# Fitting a helical minibinder to glutamyl-tRNA amidotransferase

## The site

How does a binder grip a surface where charged and greasy side chains sit side by side? This mostly helical site on bacterial glutamyl-tRNA amidotransferase mixes arginines, lysines and glutamates with methionines, a leucine and a tyrosine. A partner has to cover the nonpolar patches without leaving nearby charges stranded.

The target sequence: MGRLTEQVRADLTESMKARTAERTSTLRMLQAAIKNEQISLGHELSDEEALSVIRKSVKQRHDSIEQYTRGNRPDLASKEAAEVEILKSYMPPELSDSELESGLREIIASTGAQSKKDMGKVMKEATARYKGRVDGRKIQEIVSRLLP

The starting binder, 93 residues long: SRREILRRVRQGEAQLDEIAREHPEIAGEEEFLSKFREIRRRFEEVRRILRDSGDLIKAFIELREGEHLVARLRVYVEFEEIRREELEELRRR

Folding the sequences together gives this model.
Amino acid sequence: MGRLTEQVRADLTESMKARTAERTSTLRMLQAAIKNEQISLGHELSDEEALSVIRKSVKQRHDSIEQYTRGNRPDLASKEAAEVEILKSYMPPELSDSELESGLREIIASTGAQSKKDMGKVMKEATARYKGRVDGRKIQEIVSRLLP
Amino acid sequence: SRREILRRVRQGEAQLDEIAREHPEIAGEEEFLSKFREIRRRFEEVRRILRDSGDLIKAFIELREGEHLVARLRVYVEFEEIRREELEELRRR
């Protein structure tokens, strides 16, 4: 059993004892997502695989925040944001915008990309390098800004 | 999207059935059944919203609430089984 999966289990038990309903519900949903992925793959998750499940869970909540914002429900968006913070505590720190931009400039240089016509090859390499760590829309926004 | 909302409704309903199947003693009790019926009613409400108005935001709000309730129900039954096992051990001593 991976270290991260065990940490989630231990934290869920602790949150149930503390009767922190929002944290408990969030961690139970994460544990269910981990269990479903283990069934799908046929083995216990490595830490990298568990982190991928956590990233997907965060992405789903960001999509919910977008929907609630479109519906003029910032109260519900705020609730989802609180759940994201719980999940992020299991993730390594995000790349800063400056770190991501620097890495994308390196990819642009290494691929020889000179204009937006080269977007496809830059996105292919950037997606492979940052898979699961950064939203593809954010990558595209920055690359689009960097290519003439 | 409408399709994604309906897929998640089906996923939530499957999770409800799994909880009942995994905890047969508790699943026969009125306190569980009351919660179970409430959650199923909320998932049916998602379908009604989509059918009647097509309001994706309203349907999504109801879906998310149902998903949280399923998670809470699973916590409830697992805690209840642990509590009952501990009480049985104490009574034997």

No assay is involved: every structure and outcome here is a computed prediction.

The binder's helix 4 supplies most of the contacts, running from the target's Y68 past M29 and R28 to M16, while helix 1 reaches the target's K35. Swaps always refer to the binder, and each mutant is built on, and compared with, the best design so far.

## The K35 edge and the patch around R28 and M29

When you put E22D into the binder, predicted affinity for the target holds roughly steady. E22, on helix 1, has no consistent partner, and the shorter aspartate only grazes the target's K35. Little changes, and the swap is not kept.

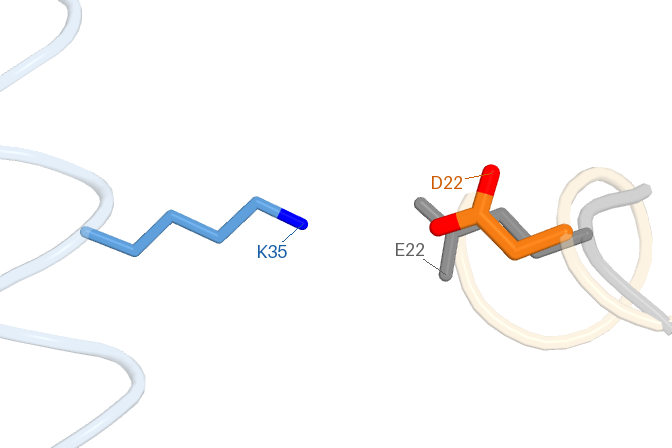
E22D beside the target's K35, with the old side chain in gray, the new one in orange and target residues in blue. Here and below, any dashes link polar atoms that lie close in one sampled model; the text goes by what most predictions agree on, which may be fewer bonds.

The A71H variant is expected to bind much less strongly. The binder's A71, midway along the contact face of helix 4, rests against the target's M29. With histidine there, no reliable complex is predicted, which suggests that a polar ring does not fit where a methyl group did.

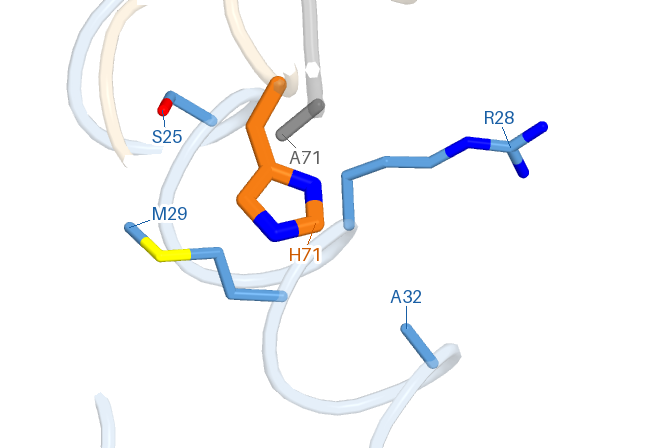
A71H with the target's S25, R28, M29 and A32.

The E67D/R74L/E78W variant's predicted affinity decreases. Before the swaps, the binder's E67 brushes the target's M29, R74 lies against the target's R28 despite their like charges, and E78 forms a salt bridge with that same arginine. The mutant's placement is uncertain. Tryptophan cannot replace the salt bridge, but any of the three swaps could contribute.

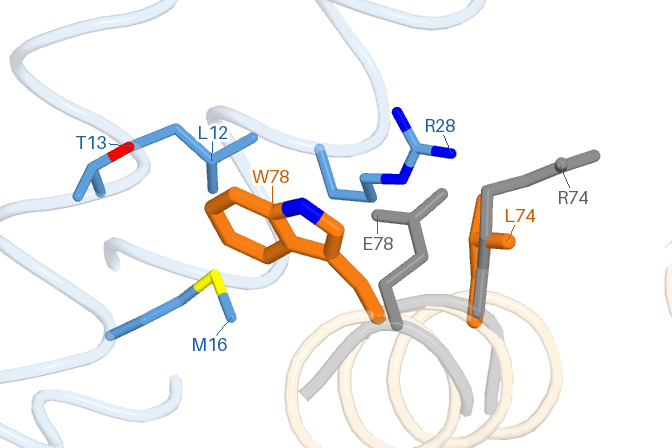
R74L/E78W, overlaid on the earlier design's pose, with the target's L12, T13, M16 and R28.

With E22D/E67Y/R74Q in the binder, modelled affinity falls steeply. Glutamine removes a positive charge beside the target's R28, and tyrosine adds bulk near its M29, but no dependable pose shows what either does. E22D is harmless alone, so suspicion falls on the other two.

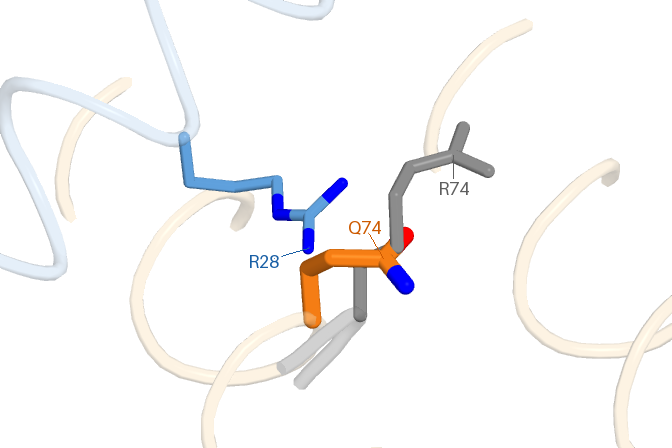
R74Q next to the target's R28.

The E78Q variant is predicted to bind less strongly, and its docking becomes uncertain. Glutamine keeps glutamate's shape but drops its charge, so this mutant points to the value of the salt bridge with the target's R28. The starting sequence remains the best design so far.

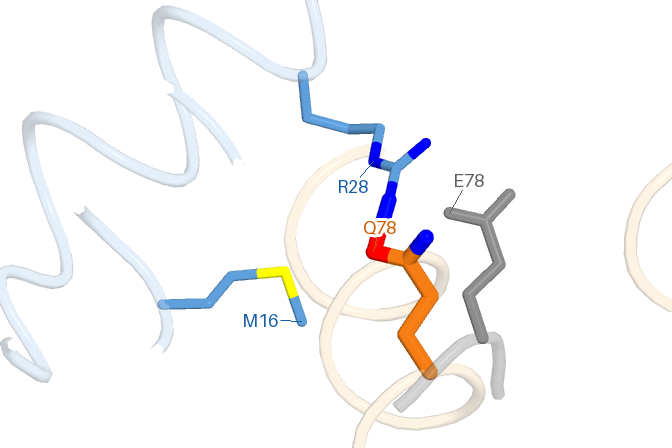
E78Q with the target's M16 and R28.

## Helix 4 between the target's Y68 and M29

The I61T variant's computed affinity is about the same. The binder's I61 nestles against the target's Y68 and L76, which the smaller, more polar threonine scarcely reaches. Meanwhile the binder's H68 gains a hydrogen bond to the target's S25, perhaps offsetting the lost packing. Isoleucine stays.

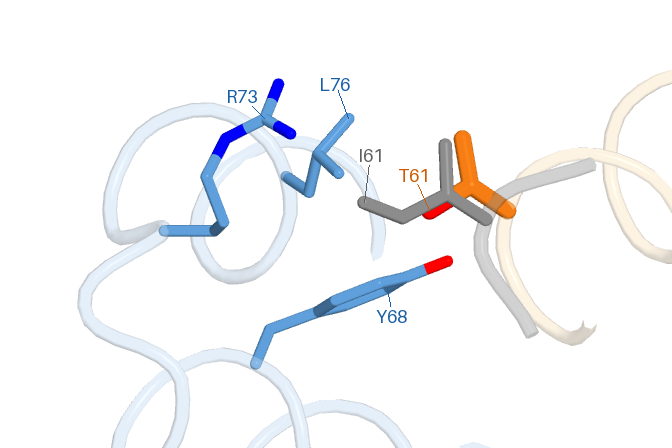
I61T with the target's Y68, R73 and L76.

Put I57V/R64Y/E65T into the binder and predicted affinity falls. The binder's I57 only skims the target's Q67 and G71, and E65 has no regular partner. R64 does much more: although close to the target's positive R61, it lies on Y68 and forms salt bridges with E80 and E83. The mutant has no trustworthy pose, and losing those bridges is a plausible cause, though not an isolated one.

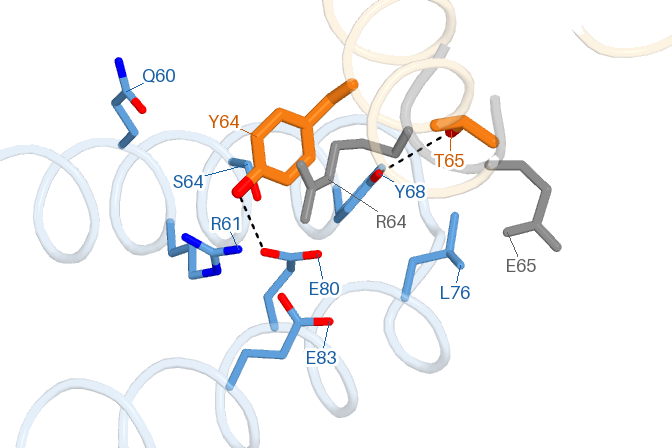
R64Y/E65T with the target's R61, S64, Y68, L76, E80 and E83.

The E22Q/R64L/E67M variant is expected to bind far more weakly. Three charges go at once, and no convincing complex forms. Leucine might cover the target's Y68, but it offers nothing to the target's E80 and E83. The share owed to each swap is unknown.

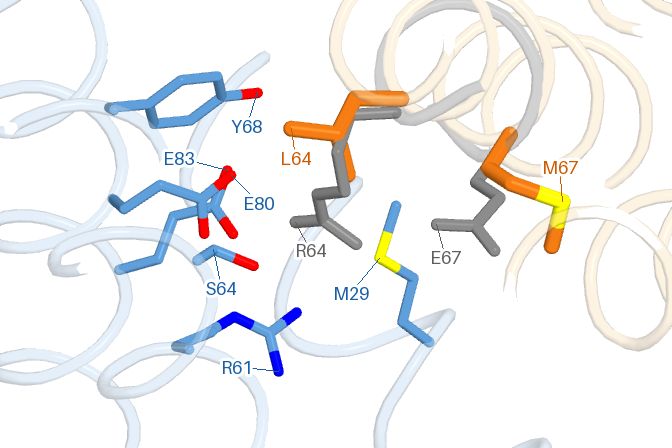
R64L/E67M, overlaid on the earlier design's pose, with the target's M29, R61, Y68, E80 and E83.

The F60W/A71N/R74E variant's modelled affinity decreases sharply. The swaps enlarge the ring that meets the target's S64 and Y68, put a polar amide against its M29, and reverse the charge facing its R28. The resulting placement is too uncertain to read. Crowding at binder position 71 would fit the A71H result, but remains a guess.

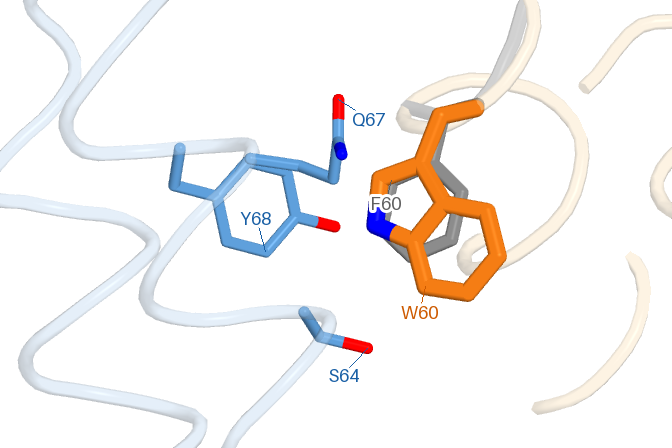
F60W, overlaid on the earlier design's pose, with the target's S64, Q67 and Y68.

When E67Q goes into the binder, predicted affinity drops a long way, and no reliable pose remains. The binder's E67 makes only glancing contact with the target's M29, so the contacts do not explain the loss. This single swap does make position 67 a suspect in the earlier mutants that alter it.

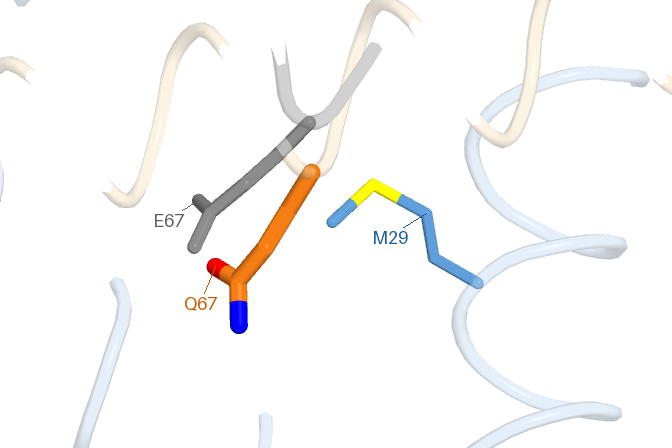
E67Q near the target's M29.

The R64Q variant is predicted to bind much less strongly, again without a well-defined complex. Here the arginine is tested alone. Neutral glutamine cannot form salt bridges with the target's E80 and E83, and these apparently outweigh any repulsion from the target's R61. The starting design still stands.

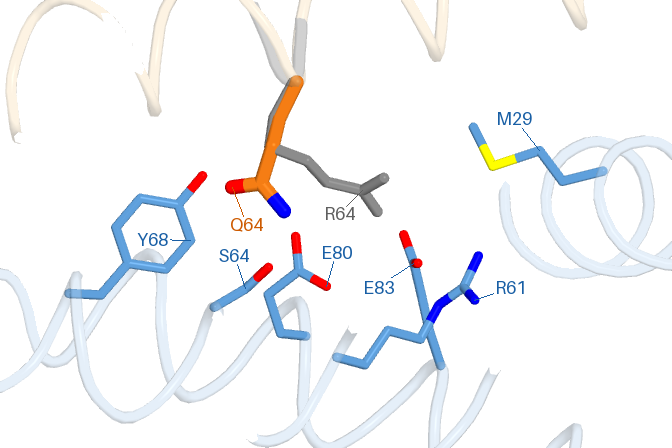
R64Q, overlaid on the earlier design's pose, with the target's R61, Y68, E80 and E83.

## Side chains near the target's R28 and L76

The V75L variant's predicted affinity is essentially maintained. The binder's V75 sits against the target's T24 and R28, and leucine extends that contact to S25. There seems to be room for a larger aliphatic group, but it brings no clear gain and is not kept.

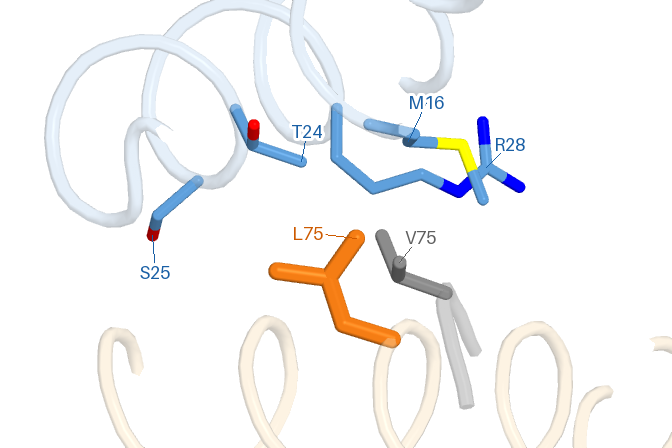
V75L with the target's M16, T24, S25 and R28.

Introduce E65L and computed affinity falls. The binder's E65 has no lasting contact with the target, whereas leucine reaches the target's L76. The contacts do not account for this result, a reminder that an added hydrophobic contact need not help. Glutamate stays.

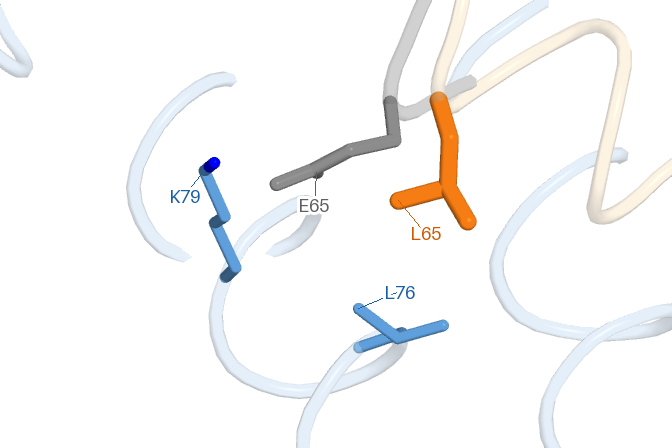
E65L with the target's L76 and K79.

The R74M variant is expected to bind more strongly. Methionine still lies along the target's R28, but without setting one positive charge against another, and relief of that repulsion is the likely benefit. The earlier leucine, glutamine and glutamate also remove the positive charge, but each comes with a swap at position 67 or 71 that may mask any gain. R74M becomes the best design so far.

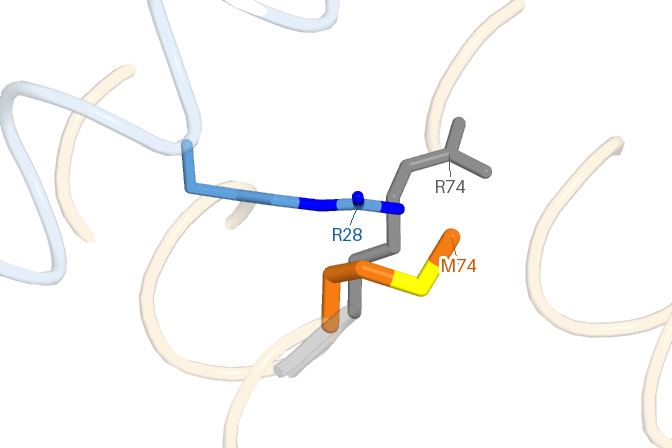
R74M against the target's R28.

The I57V/V75I/E78D variant's predicted affinity increases. Valine at 57 gives up packing against the target's R70 and G71, and only brushes Q67 and G71. Isoleucine at 75 keeps the target's T24 and R28 while trading M16 for S25. Aspartate at 78 preserves the salt bridge to R28, and the binder's M74 now also reaches the target's A32. A snugger fit around R28 may be the reason, but no one swap can take the credit. All three are carried forward.

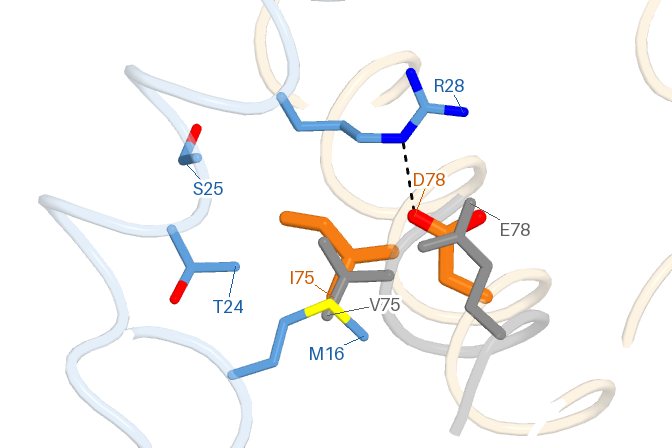
V75I/E78D with the target's M16, T24, S25 and R28.

## The outer stretches of helix 4, and helix 1

When you add E89R, modelled affinity stays about level. Neither side chain engages the target from this spot near the end of helix 4, which probably explains why reversing the charge matters so little. The swap is left out.

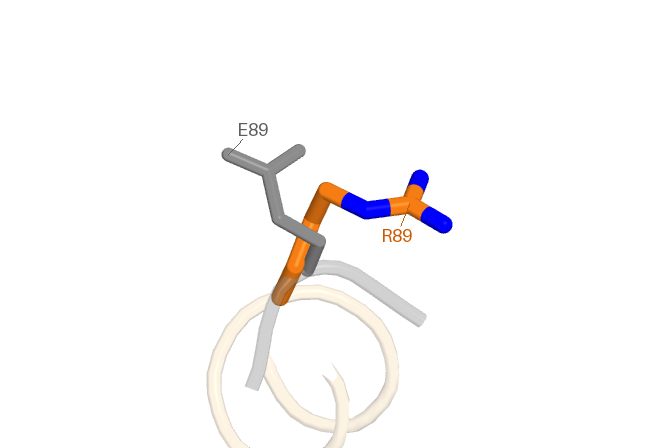
E89R, with no target residue near enough to be drawn.

The F60W/E65Q/F79E variant is predicted to bind more strongly. In the current design, F60 contacts the target's S64, Q67 and Y68. Tryptophan keeps all three, adds D63 and hydrogen-bonds to S64. The binder's Q65 stays clear of the target, and E79 leans on the target's M16 as phenylalanine did. The larger ring is the most visible change, but it is never tested alone and also appears in the much weaker F60W/A71N/R74E mutant. These three swaps join the best design so far.

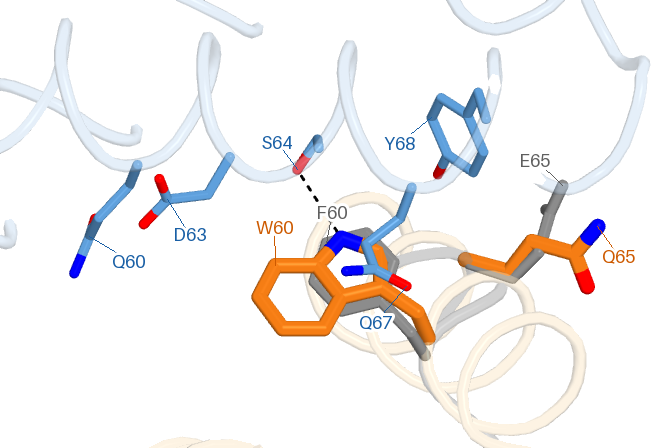
F60W/E65Q with the target's Q60, D63, S64, Q67 and Y68.

The E18Q/E22D/R64Y variant's computed affinity decreases greatly. By now the binder's E18 and E22 both form salt bridges with the target's K35, and neither replacement holds on. Tyrosine at 64 packs against the target's Y68, L76 and E80 but loses the bridges to E80 and E83. The binder's W60 gains a backbone hydrogen bond with the target's Y68 and loses touch with D63. New packing apparently cannot repay the loss of ion pairs at two sites, and the mutant is dropped.

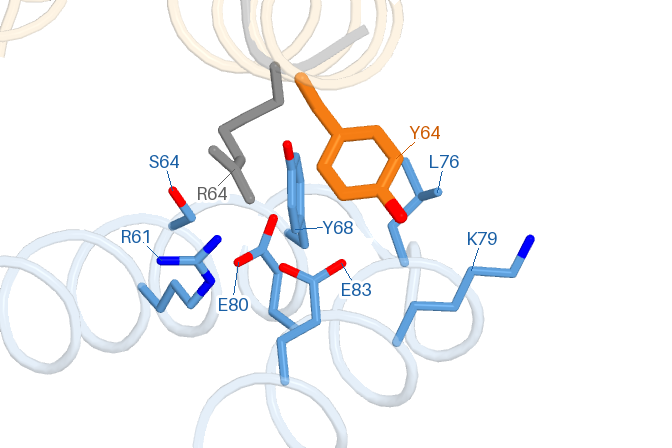
R64Y with the target's R61, Y68, L76, E80 and E83.

## The assembled interface

The best design overall carries I57V/F60W/E65Q/R74M/V75I/E78D/F79E. It is predicted to bind far more strongly than the start, with a confidently modelled interface.

Its sequence: SRREILRRVRQGEAQLDEIAREHPEIAGEEEFLSKFREIRRRFEEVRRILRDSGDLVKAWIELRQGEHLVARLMIYVDEEEIRREELEELRRR

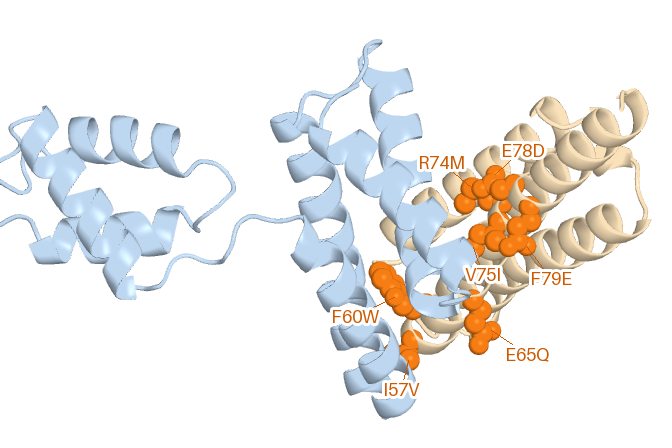
The whole final complex, with the target in pale blue, the binder in pale orange and side chains that differ from the start as orange spheres.

## What this target wants

The predictions favor a helix anchored by two complementary charges: arginine at binder position 64 for the target's E80 and E83, and an acid at 78 for its R28. Beside that acid, they favor methionine over arginine at 74, with an aliphatic residue at 75 against the target's T24 and R28.

At binder position 60 they favor an aromatic ring against the target's S64 and Y68, with tryptophan in the best combination. In the middle, small A71 and H68 cover the target's M29, and H68 hydrogen-bonds to its E83. On helix 1, E18 and E22 pair with the target's K35, though their separate worth is unsettled. Binder positions 61 and 89 tolerate the swaps tried.

The predictions argue against neutralizing position 64 or 78, putting a larger polar residue at 71, or placing leucine at 65. They also favor keeping the binder's E67, since every mutant that changes it fares worse despite its slight contact with the target.